Researcher: The target is a bacterial ABM domain-containing protein: MSSPVIVIAQLEAKPEFAPQFRAALDPLIAATLQEAGCLRYQLHQDLDNPHGWMLYEVWESDAALTAHQGQPHFTKFVTTAEPWFAGSTIRRYQPLDA

The starting nanobody, numbered sequentially along its chain, is: QVQLVESGGGLVQAGGSLRLSCAASGRTSGIGVMGWFRRAPGKEREFVATITWDSGDTFYTDSVKGRFTISRDHAKNTVSLQMNSLRPEDTAVYYCAAIDPISQETFLLEPFYWGQGTRVTVSA

Predicted starting complex, target first:
């Protein structure tokens, strides 16, 4: 049995491109939610930074996350949005029993 | 720290075939996806095909489905693109790409490594 993978993606757009960046997230999210291995993919607004967002993601396995990175909607988003990024931090987590 | 070298480009008549190859070297152990993008004159770089390294799942842009086949060779650390039934609109510089898992703390997104490109020209 494979273990779920949690991803926290903190994304920030350059101020002048924040509207385009935010709009581009919609088709990414819609297509990602249709992937069989995607258990959760939820966008959050940074309350202290109007140009910052966080995606909370749950993938059924590491293989599912890797397949996501090969999807056309993922690669189109990354290549389209690249000039709009001010920065990003993406971390992967393993659930722990607590 | 990953180097990608493409080969196999050239001039071919419409309806013809070409096979592109891309060899990966350097610190390749973290690569999860490899693939091909292309840039036609005056256009943005666009997705063509990708393959997951371990499981072999493939993805194609609609305009190449049924004509192009992506494959990988673990022993040679290569990815290949078999391009059949070529059309003039396939004319572009083809770039090999490799995607490392997004786990680095950077302010610049560097999930993609790119080759220098190989030119494909399809004459009418």
């Amino acid at each position: 049995m494979s273990s779920p993978v949690i991803v926290i993606a903190q994304l920030e757009a350059k101020p002048e491109f924040a509207p385009q960046f935010r709009a581009a997230l919609d088709p990414l999210i819609a297509a990602t939610l249709q992937e069989a291995g995607c258990l959760r993919y939820q966008l959050h607004q940074d309350l202290d930074n109007p140009h910052g967002w966080m995606l909370y993601e749950v993938w059924e396995s590491d293989a599912a996350l890797t397949a996501h990175q090969g999807q056309p909607h993922f690669t189109k988003f990354v290549t389209t949005a690249e000039p709009w990024f001010a920065g990003s931090t993406i971390r992967r987590y393993q659930p722990l029993d607590a | 720290q990953v180097q990608l070298v493409e080969s196999g480009g050239g001039l071919v008549q419409a309806g013809g075939s070409l096979r592109l190859s891309c060899a990966a070297s350097g610190r390749t152990s973290g690569i999860g996806v490899m693939g091909w993008f292309r840039r036609a004159p005056g256009k943005e770089r666009e997705f063509v095909a990708t393959i997951t390294w371990d499981s072999g799942d493939t993805f194609y842009t609609d305009s190449v489905k049924g004509r192009f086949t992506i494959s990988r060779d673990h022993a040679k650390n290569t990815v290949s693109l078999q391009m059949n039934s070529l059309r003039p609109e396939d004319t572009a510089v083809y770039y090999c790409a490799a995607i490392d898992p997004i786990s680095q703390e950077t302010f610049l997104l560097e999930p993609f490594y790119w080759g220098q490109g190989t030119r494909v020209t399809v004459s009418a």

Modeller: All structures and outcomes here are computed predictions, with no binding measurements behind them.

Researcher: What does F107→N do? In the binder's CDR3 loop, F107 only grazes target A86, G87 and S88.

Modeller: It is predicted to be neutral, so the starting design remains the incumbent, our best so far. N107 finds no lasting contact, and binder L109 comes off target V78. The aromatic ring seems to contribute little.

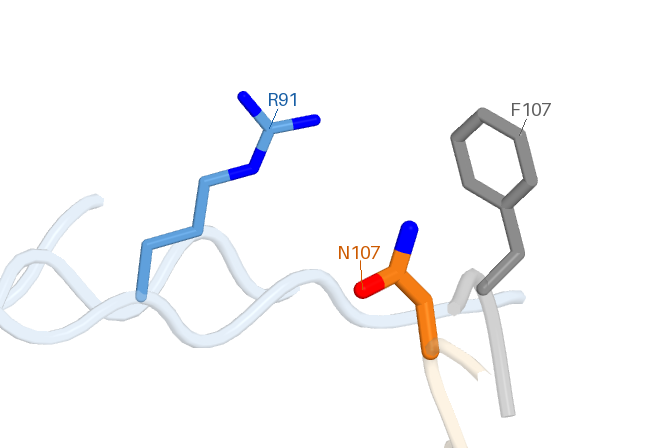
F107→N near target R91, with the old binder laid onto the new pose (old side chain gray, new one orange, target residues blue). The close-ups each come from a single predicted structure, whose polar contacts are dashed; only those that persist from model to model count as bonds in the text.

Researcher: And F107→M, replacing the same loosely placed ring?

Modeller: It scores level with the incumbent and is not kept. M107 forms a backbone-to-backbone hydrogen bond with target S88, and binder P111 settles against target V78, but these contacts bring no clear gain.

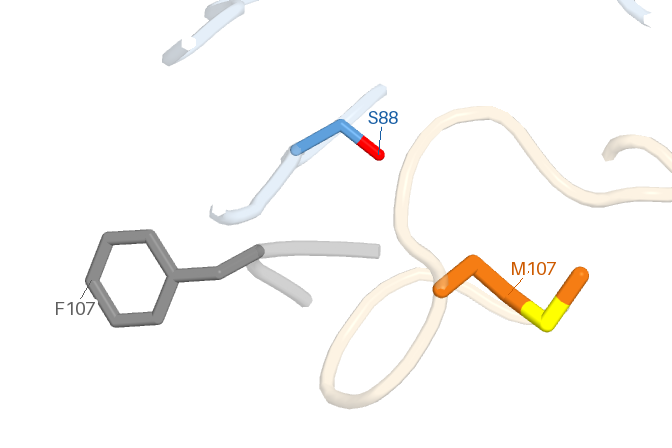
F107→M beside target S88, with the old binder laid onto the new pose.

Researcher: Binder P101, also in CDR3, brushes target Q69 and R92. What about P101→R?

Modeller: This mutant scores far above the incumbent and replaces it. The arginine itself hardly reaches Q69, but the backbones of binder D100 and I102 now hydrogen-bond to that target residue, and I102 rests against target L65. Proline restricts the backbone, so removing it may let its neighbors fit against the helix.

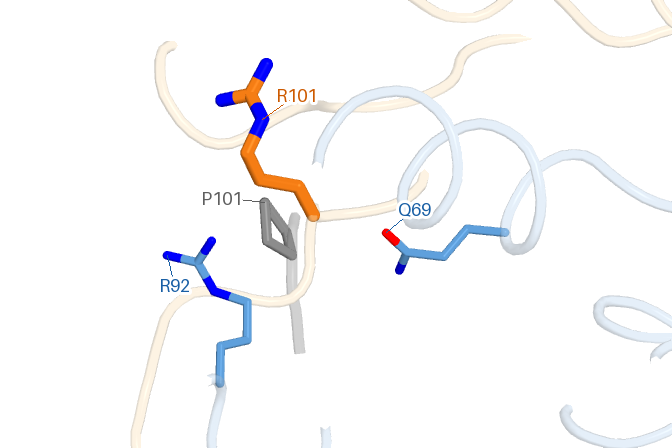
P101→R with target Q69 and R92.

Researcher: How does T50→Y/P111→W fare? In CDR2, T50 lies against target G70 and hydrogen-bonds to its backbone, while P111 in CDR3 contacts target V78.

Modeller: The pair is strongly disfavored by the calculation and is dropped. No reliable pose emerges. Tyrosine may be too large for the close approach to G70, or tryptophan may crowd the helix, but the two effects cannot be separated.

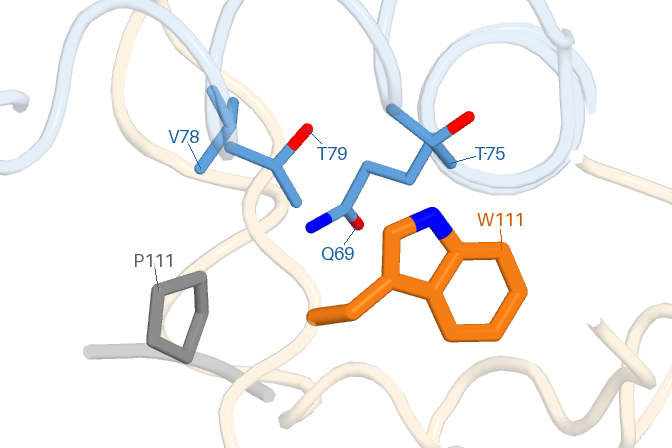
P111→W laid onto the earlier pose, near target Q69, T75, V78 and T79.

Researcher: Binder L109 in CDR3 leans on target E82 and F85. What happens with L109→I?

Modeller: It is predicted to be harmless, and the incumbent stands. Isoleucine retains the packing with F85 but not E82, suggesting that the exact shape of this side chain matters little.

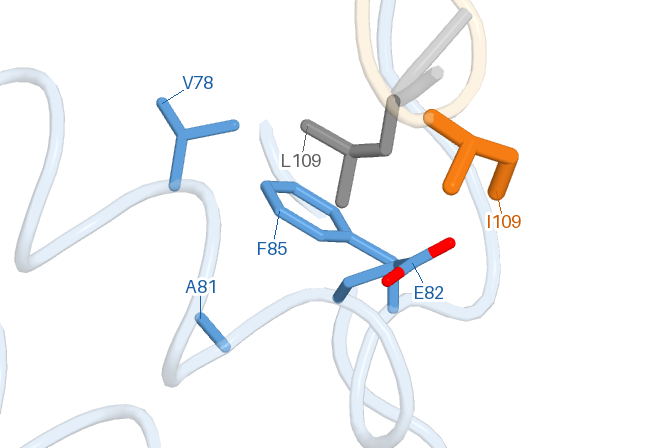
L109→I with target V78, A81, E82 and F85.

Researcher: And Q104→V/F112→L in CDR3? Q104 skims target I90, and F112 lies across target T75, V78 and T79.

Modeller: This mutant scores far below the incumbent, and its placement is too uncertain to read contacts from. Leucine may fail to cover the helical surface as the broad ring does, though the β-branched valine could also strain the loop.

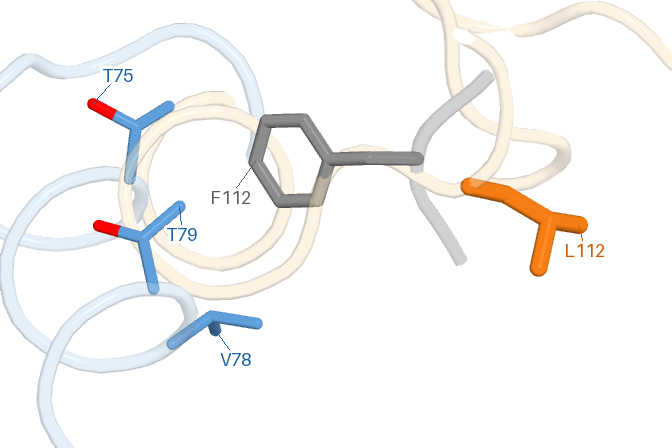
F112→L laid onto the earlier pose, with target T75, V78 and T79.

Researcher: What if L109→D puts a charge where the binder's leucine meets target E82 and F85?

Modeller: That is predicted to be neutral, so leucine stays. Aspartate makes only glancing contact with target E82, F85 and S88. Since lost packing and an acid near E82 are both tolerated, this position probably lies at the solvent-exposed rim.

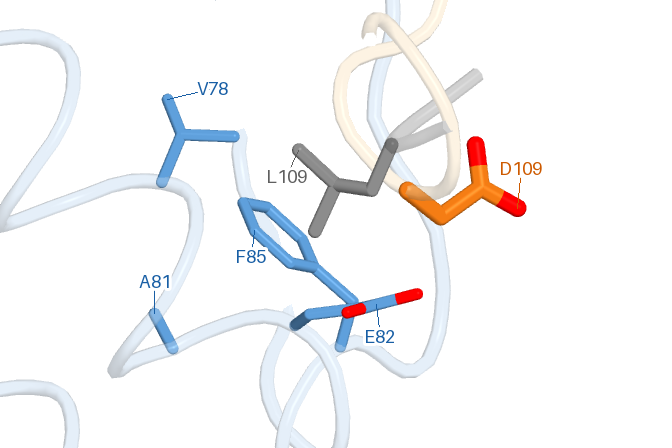
L109→D with target V78, A81, E82 and F85.

Researcher: What about R101→Q/E105→Q? Binder R101 lightly touches target Q69, while binder E105 lies against target R91 and forms a salt bridge with it.

Modeller: The pair is predicted to be very harmful and is rejected. The binder adopts a different pose, with Q101 grazing target R92 and Q105 hydrogen-bonding to target I90, backbone to backbone. Losing the salt bridge may unsettle CDR3, but losing the arginine could matter as much.

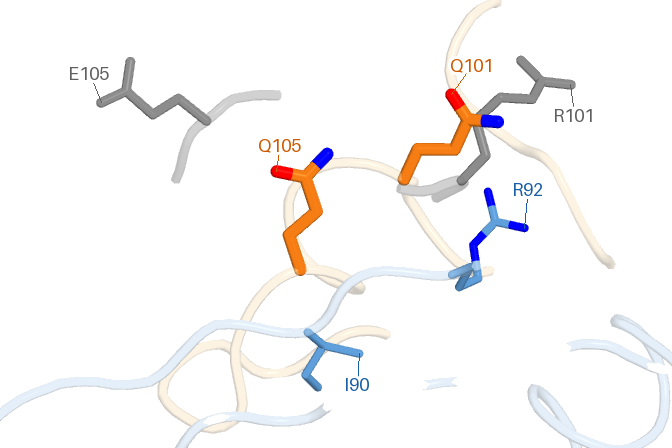
R101→Q/E105→Q with target I90 and R92, the old binder laid onto the new pose.

Researcher: Binder Q104 has only that faint contact with target I90. How does Q104→G do?

Modeller: It is predicted to be beneficial and becomes the incumbent. Glycine merely skims target I90 and R91, but binder E105 and F107 now meet target T89, and binder F112 reaches target F74. Binder I102 loses its backbone hydrogen bond to target Q69. Glycine permits backbone angles that other residues resist, which may help the loop turn alongside the strand.

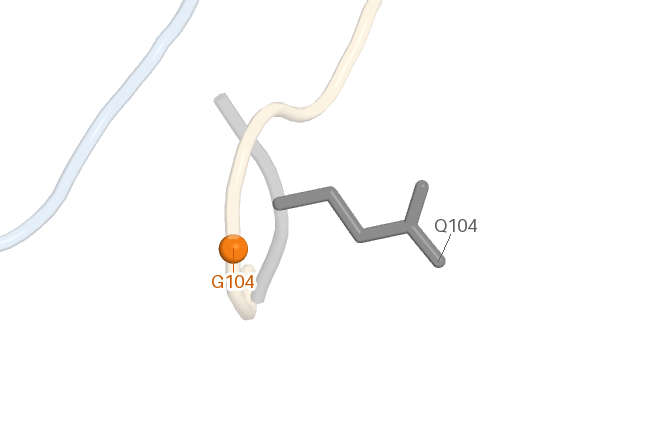
Q104→G, with no target residue close enough to be drawn.

Researcher: Binder E105 now rests on target T89, and L109 still on target E82 and F85. What does E105→N/L109→M give?

Modeller: It scores about the same, leaving the incumbent in place. N105 hydrogen-bonds to target R91 and M109 contacts F85. Binder I102 regains its bond to target Q69, and binder F107 meets target S88. In this background, a negative charge at 105 appears dispensable.

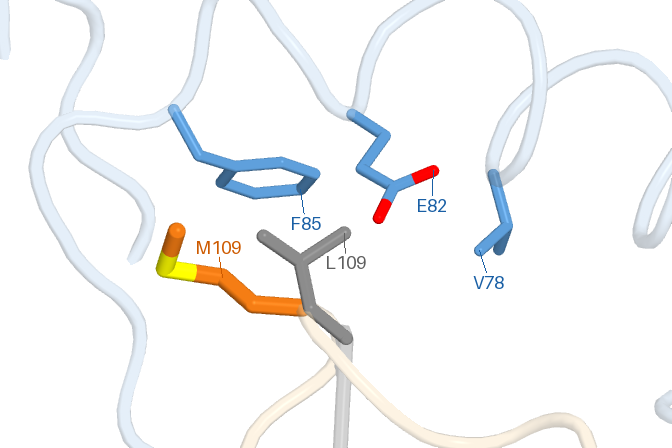
L109→M with target V78, E82 and F85.

Researcher: And F59→M/S103→R? In CDR2, F59 covers target A67, G70 and Q71; in CDR3, S103 just reaches target R92.

Modeller: This mutant is predicted to be strongly deleterious and is discarded. The pose shifts, putting M59 against target E60, A63 and A64, while R103 has no stable partner. Binder V33 trades target Q69 and G70 for D62, binder F37 moves from target T75 to G70, and binder F47 picks up target A67. The F59 ring may hold the binder in register along the helix, although the added arginine could share the blame.

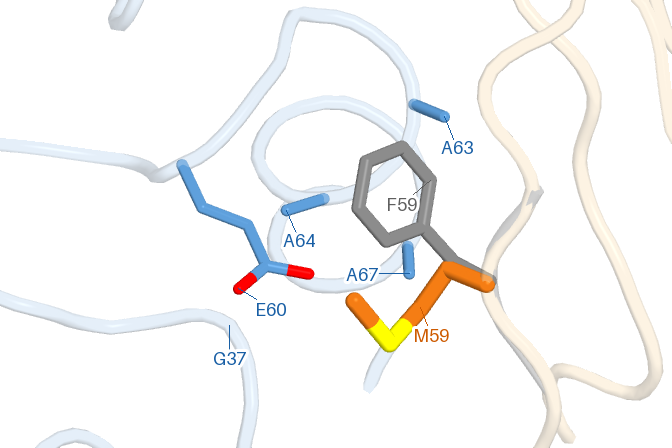
F59→M with target G37, E60, A63, A64 and A67, the old binder laid onto the new pose.

Researcher: What about F107→T/P111→L? Binder F107 sits against target T89, and binder P111 currently has no persistent contact.

Modeller: The pair is favored by the calculation, and both mutations enter the incumbent. T107 lies against target S88, while L111 brushes target Q69. Threonine suits an extended backbone beside a strand, and removing proline may relax the loop. The contacts change little, however, and neither mutation can take the credit alone.

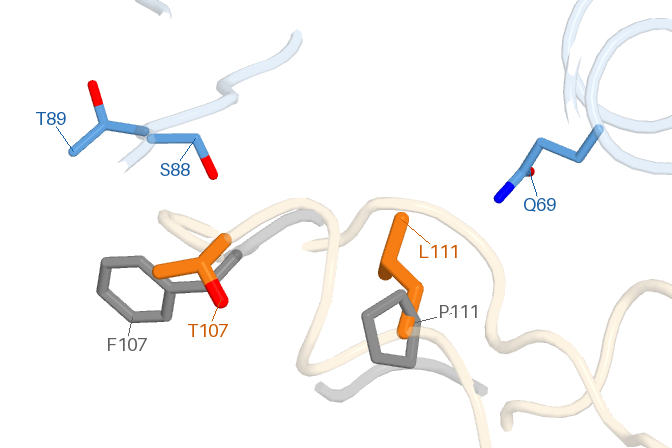
F107→T/P111→L with target Q69, S88 and T89.

Researcher: Binder G104 skims target I90 and R91. What does G104→Y do?

Modeller: It scores below the incumbent, so glycine stays. Despite its size, tyrosine only grazes target I90 and R92. With glycine ahead of both glutamine and tyrosine, backbone freedom looks more useful here than a side chain.

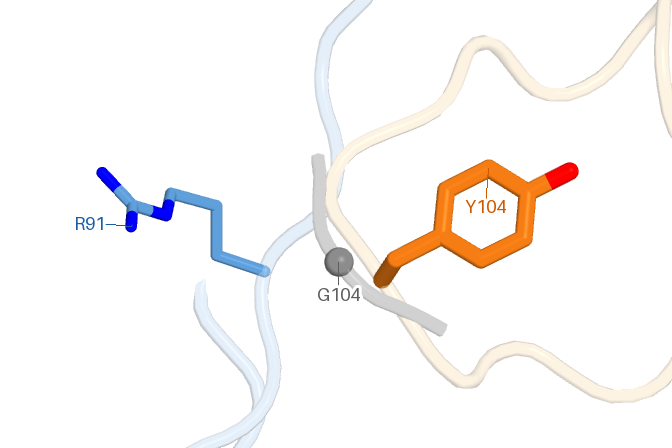
G104→Y near target R91.

Researcher: In CDR2, T52 contacts target T66 and A67. How about T52→V?

Modeller: It is predicted to be neutral and is not carried forward. Valine keeps A67. Binder F59 exchanges target A67 for P72, and binder V33 loses target T66. Valine resembles threonine in shape, so the hydroxyl appears unnecessary.

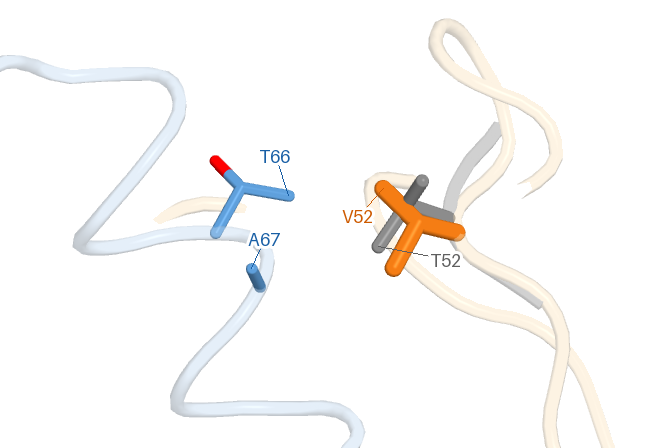
T52→V with target T66 and A67.

Researcher: And F112→N, where the binder's ring spans target F74, T75 and V78?

Modeller: It is predicted to be harmful, and phenylalanine stays. Asparagine scarcely reaches V78, and the binder's framework residue W114 loses target T79. This largely nonpolar patch seems to need a broad hydrophobic partner, which also fits the result for the mutant containing F112→L.

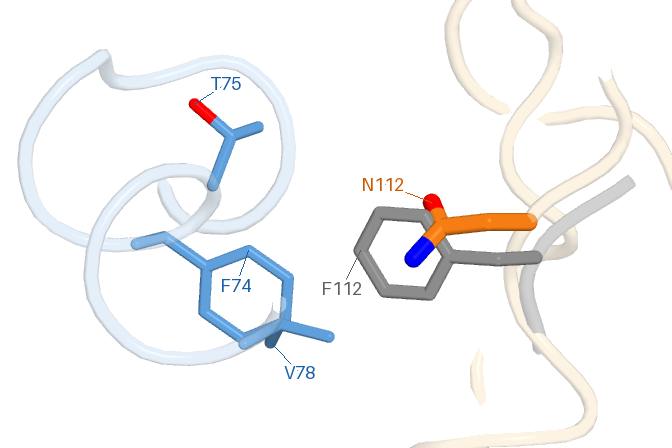
F112→N with target F74, T75 and V78.

Researcher: Binder I102 nestles among target L65, I90 and R92, with a backbone hydrogen bond to R92. What happens with I102→S?

Modeller: It scores far below the incumbent. Serine preserves the hydrogen bond but gives up the packing. Binder D100 also loses its bond to target Q69, and binder W114 its contact with target T79. Isoleucine probably anchors the loop between helix and strand, a space that small, polar serine cannot fill.

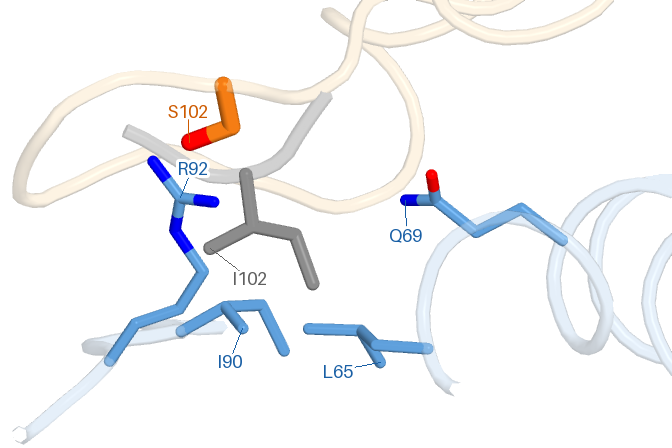
I102→S with target L65, Q69, I90 and R92.

Researcher: What of E105→L/T106→Y? Binder E105 contacts target T89, and the backbone of binder T106 hydrogen-bonds to that of target I90.

Modeller: The pair is disfavored by the calculation and is left out. L105 rests against target R91, and Y106 preserves the backbone bond, so the contacts do not explain the decline. Bulky, less polar side chains may suit this stretch poorly.

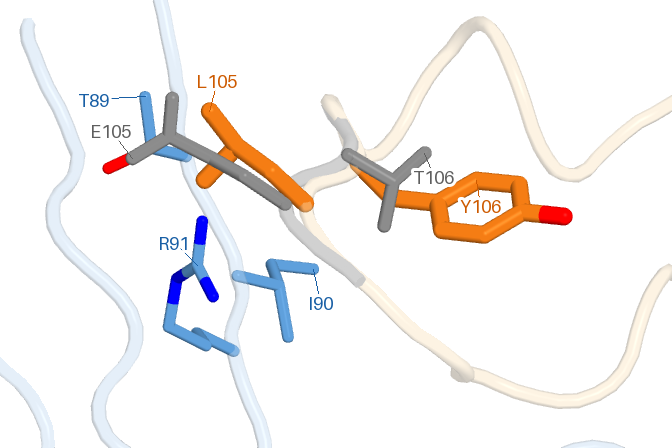
E105→L/T106→Y with target T89, I90 and R91.

Researcher: How does T52→V/T107→N compare? Binder T52 meets target T66 and A67, and T107 meets target S88.

Modeller: It scores on a par with the incumbent, which is retained. V52 keeps A67 and N107 only brushes S88, while binder V33 and F59 lose target T66 and A67, respectively. Neither threonine seems essential.

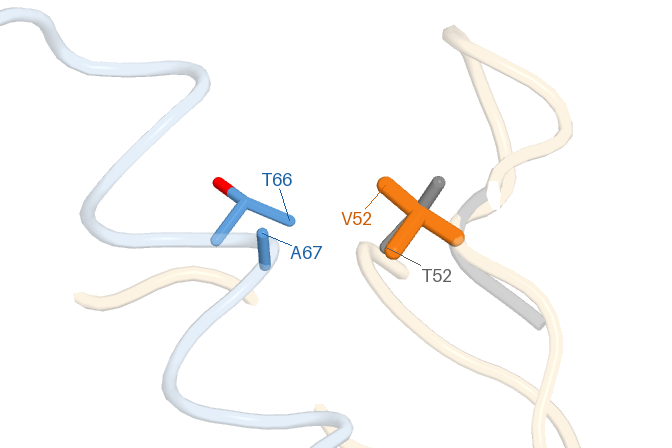
T52→V from the paired mutations, beside target T66 and A67.

Researcher: And D100→H/L108→F in CDR3? The D100 backbone hydrogen-bonds to target Q69. L108 tucks among target F74, V78, F85 and I90, with a backbone hydrogen bond to target S88.

Modeller: The pair is predicted to be harmless but does not displace the incumbent. Both backbone bonds survive, and F108 adds target A9 and L11 to the leucine's contacts. The hydrophobic pocket apparently has room for a ring, though the extra contacts bring no net gain in this pairing.

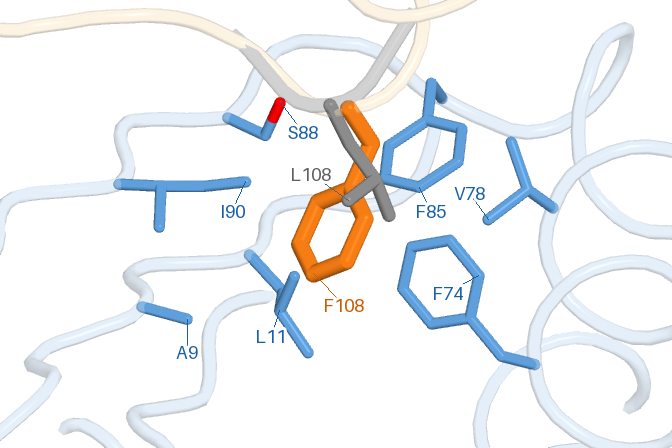
L108→F with target A9, L11, F74, V78, F85, S88 and I90.

Researcher: Which design is best overall?

Modeller: The one carrying P101→R/Q104→G/F107→T/P111→L, which scores far above the start and has a confidently predicted interface. Its sequence is: QVQLVESGGGLVQAGGSLRLSCAASGRTSGIGVMGWFRRAPGKEREFVATITWDSGDTFYTDSVKGRFTISRDHAKNTVSLQMNSLRPEDTAVYYCAAIDRISGETTLLELFYWGQGTRVTVSA

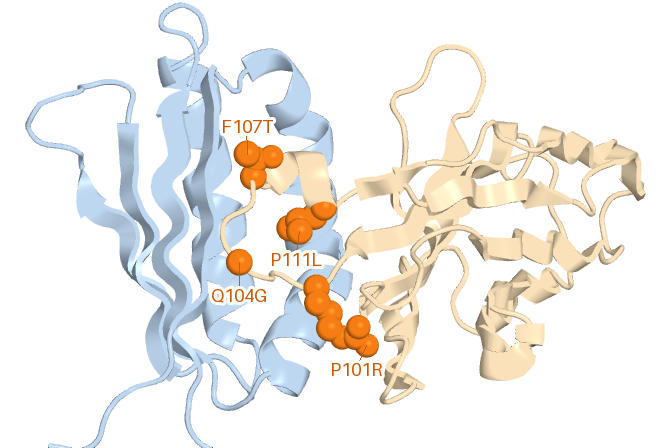
The final complex, with the target pale blue, the binder pale orange and side chains that differ from the start as orange spheres.

Researcher: So what does this target want from a binder?

Modeller: The predictions favor hydrophobic anchors in CDR3: isoleucine at 102 between target L65, I90 and R92, phenylalanine at 112 over target F74, T75 and V78, and leucine or phenylalanine at 108 in the adjoining pocket. Single mutations support the first two. Backbone hydrogen bonds link binder 100, 102, 106 and 108 to target Q69, R92, I90 and S88, respectively. Arginine at binder 101 and glycine at 104 are favored, probably for the loop shape they allow, and T107 with L111 is favored as a pair.

Binder V33, F37, F47, T50, T52, F59, I99 and W114 cover the mostly helical target surface from T66 to T79. A small residue at binder 50 and a ring at 59 look worth keeping, although that evidence comes from double mutants. Binder positions 52, 107 and 109 tolerate the alternatives tried. The predictions argue against small polar residues at 102 or 112, proline at 101, bulk at 104, removing the charges at 101 and 105 together, and making both 105 and 106 large and hydrophobic.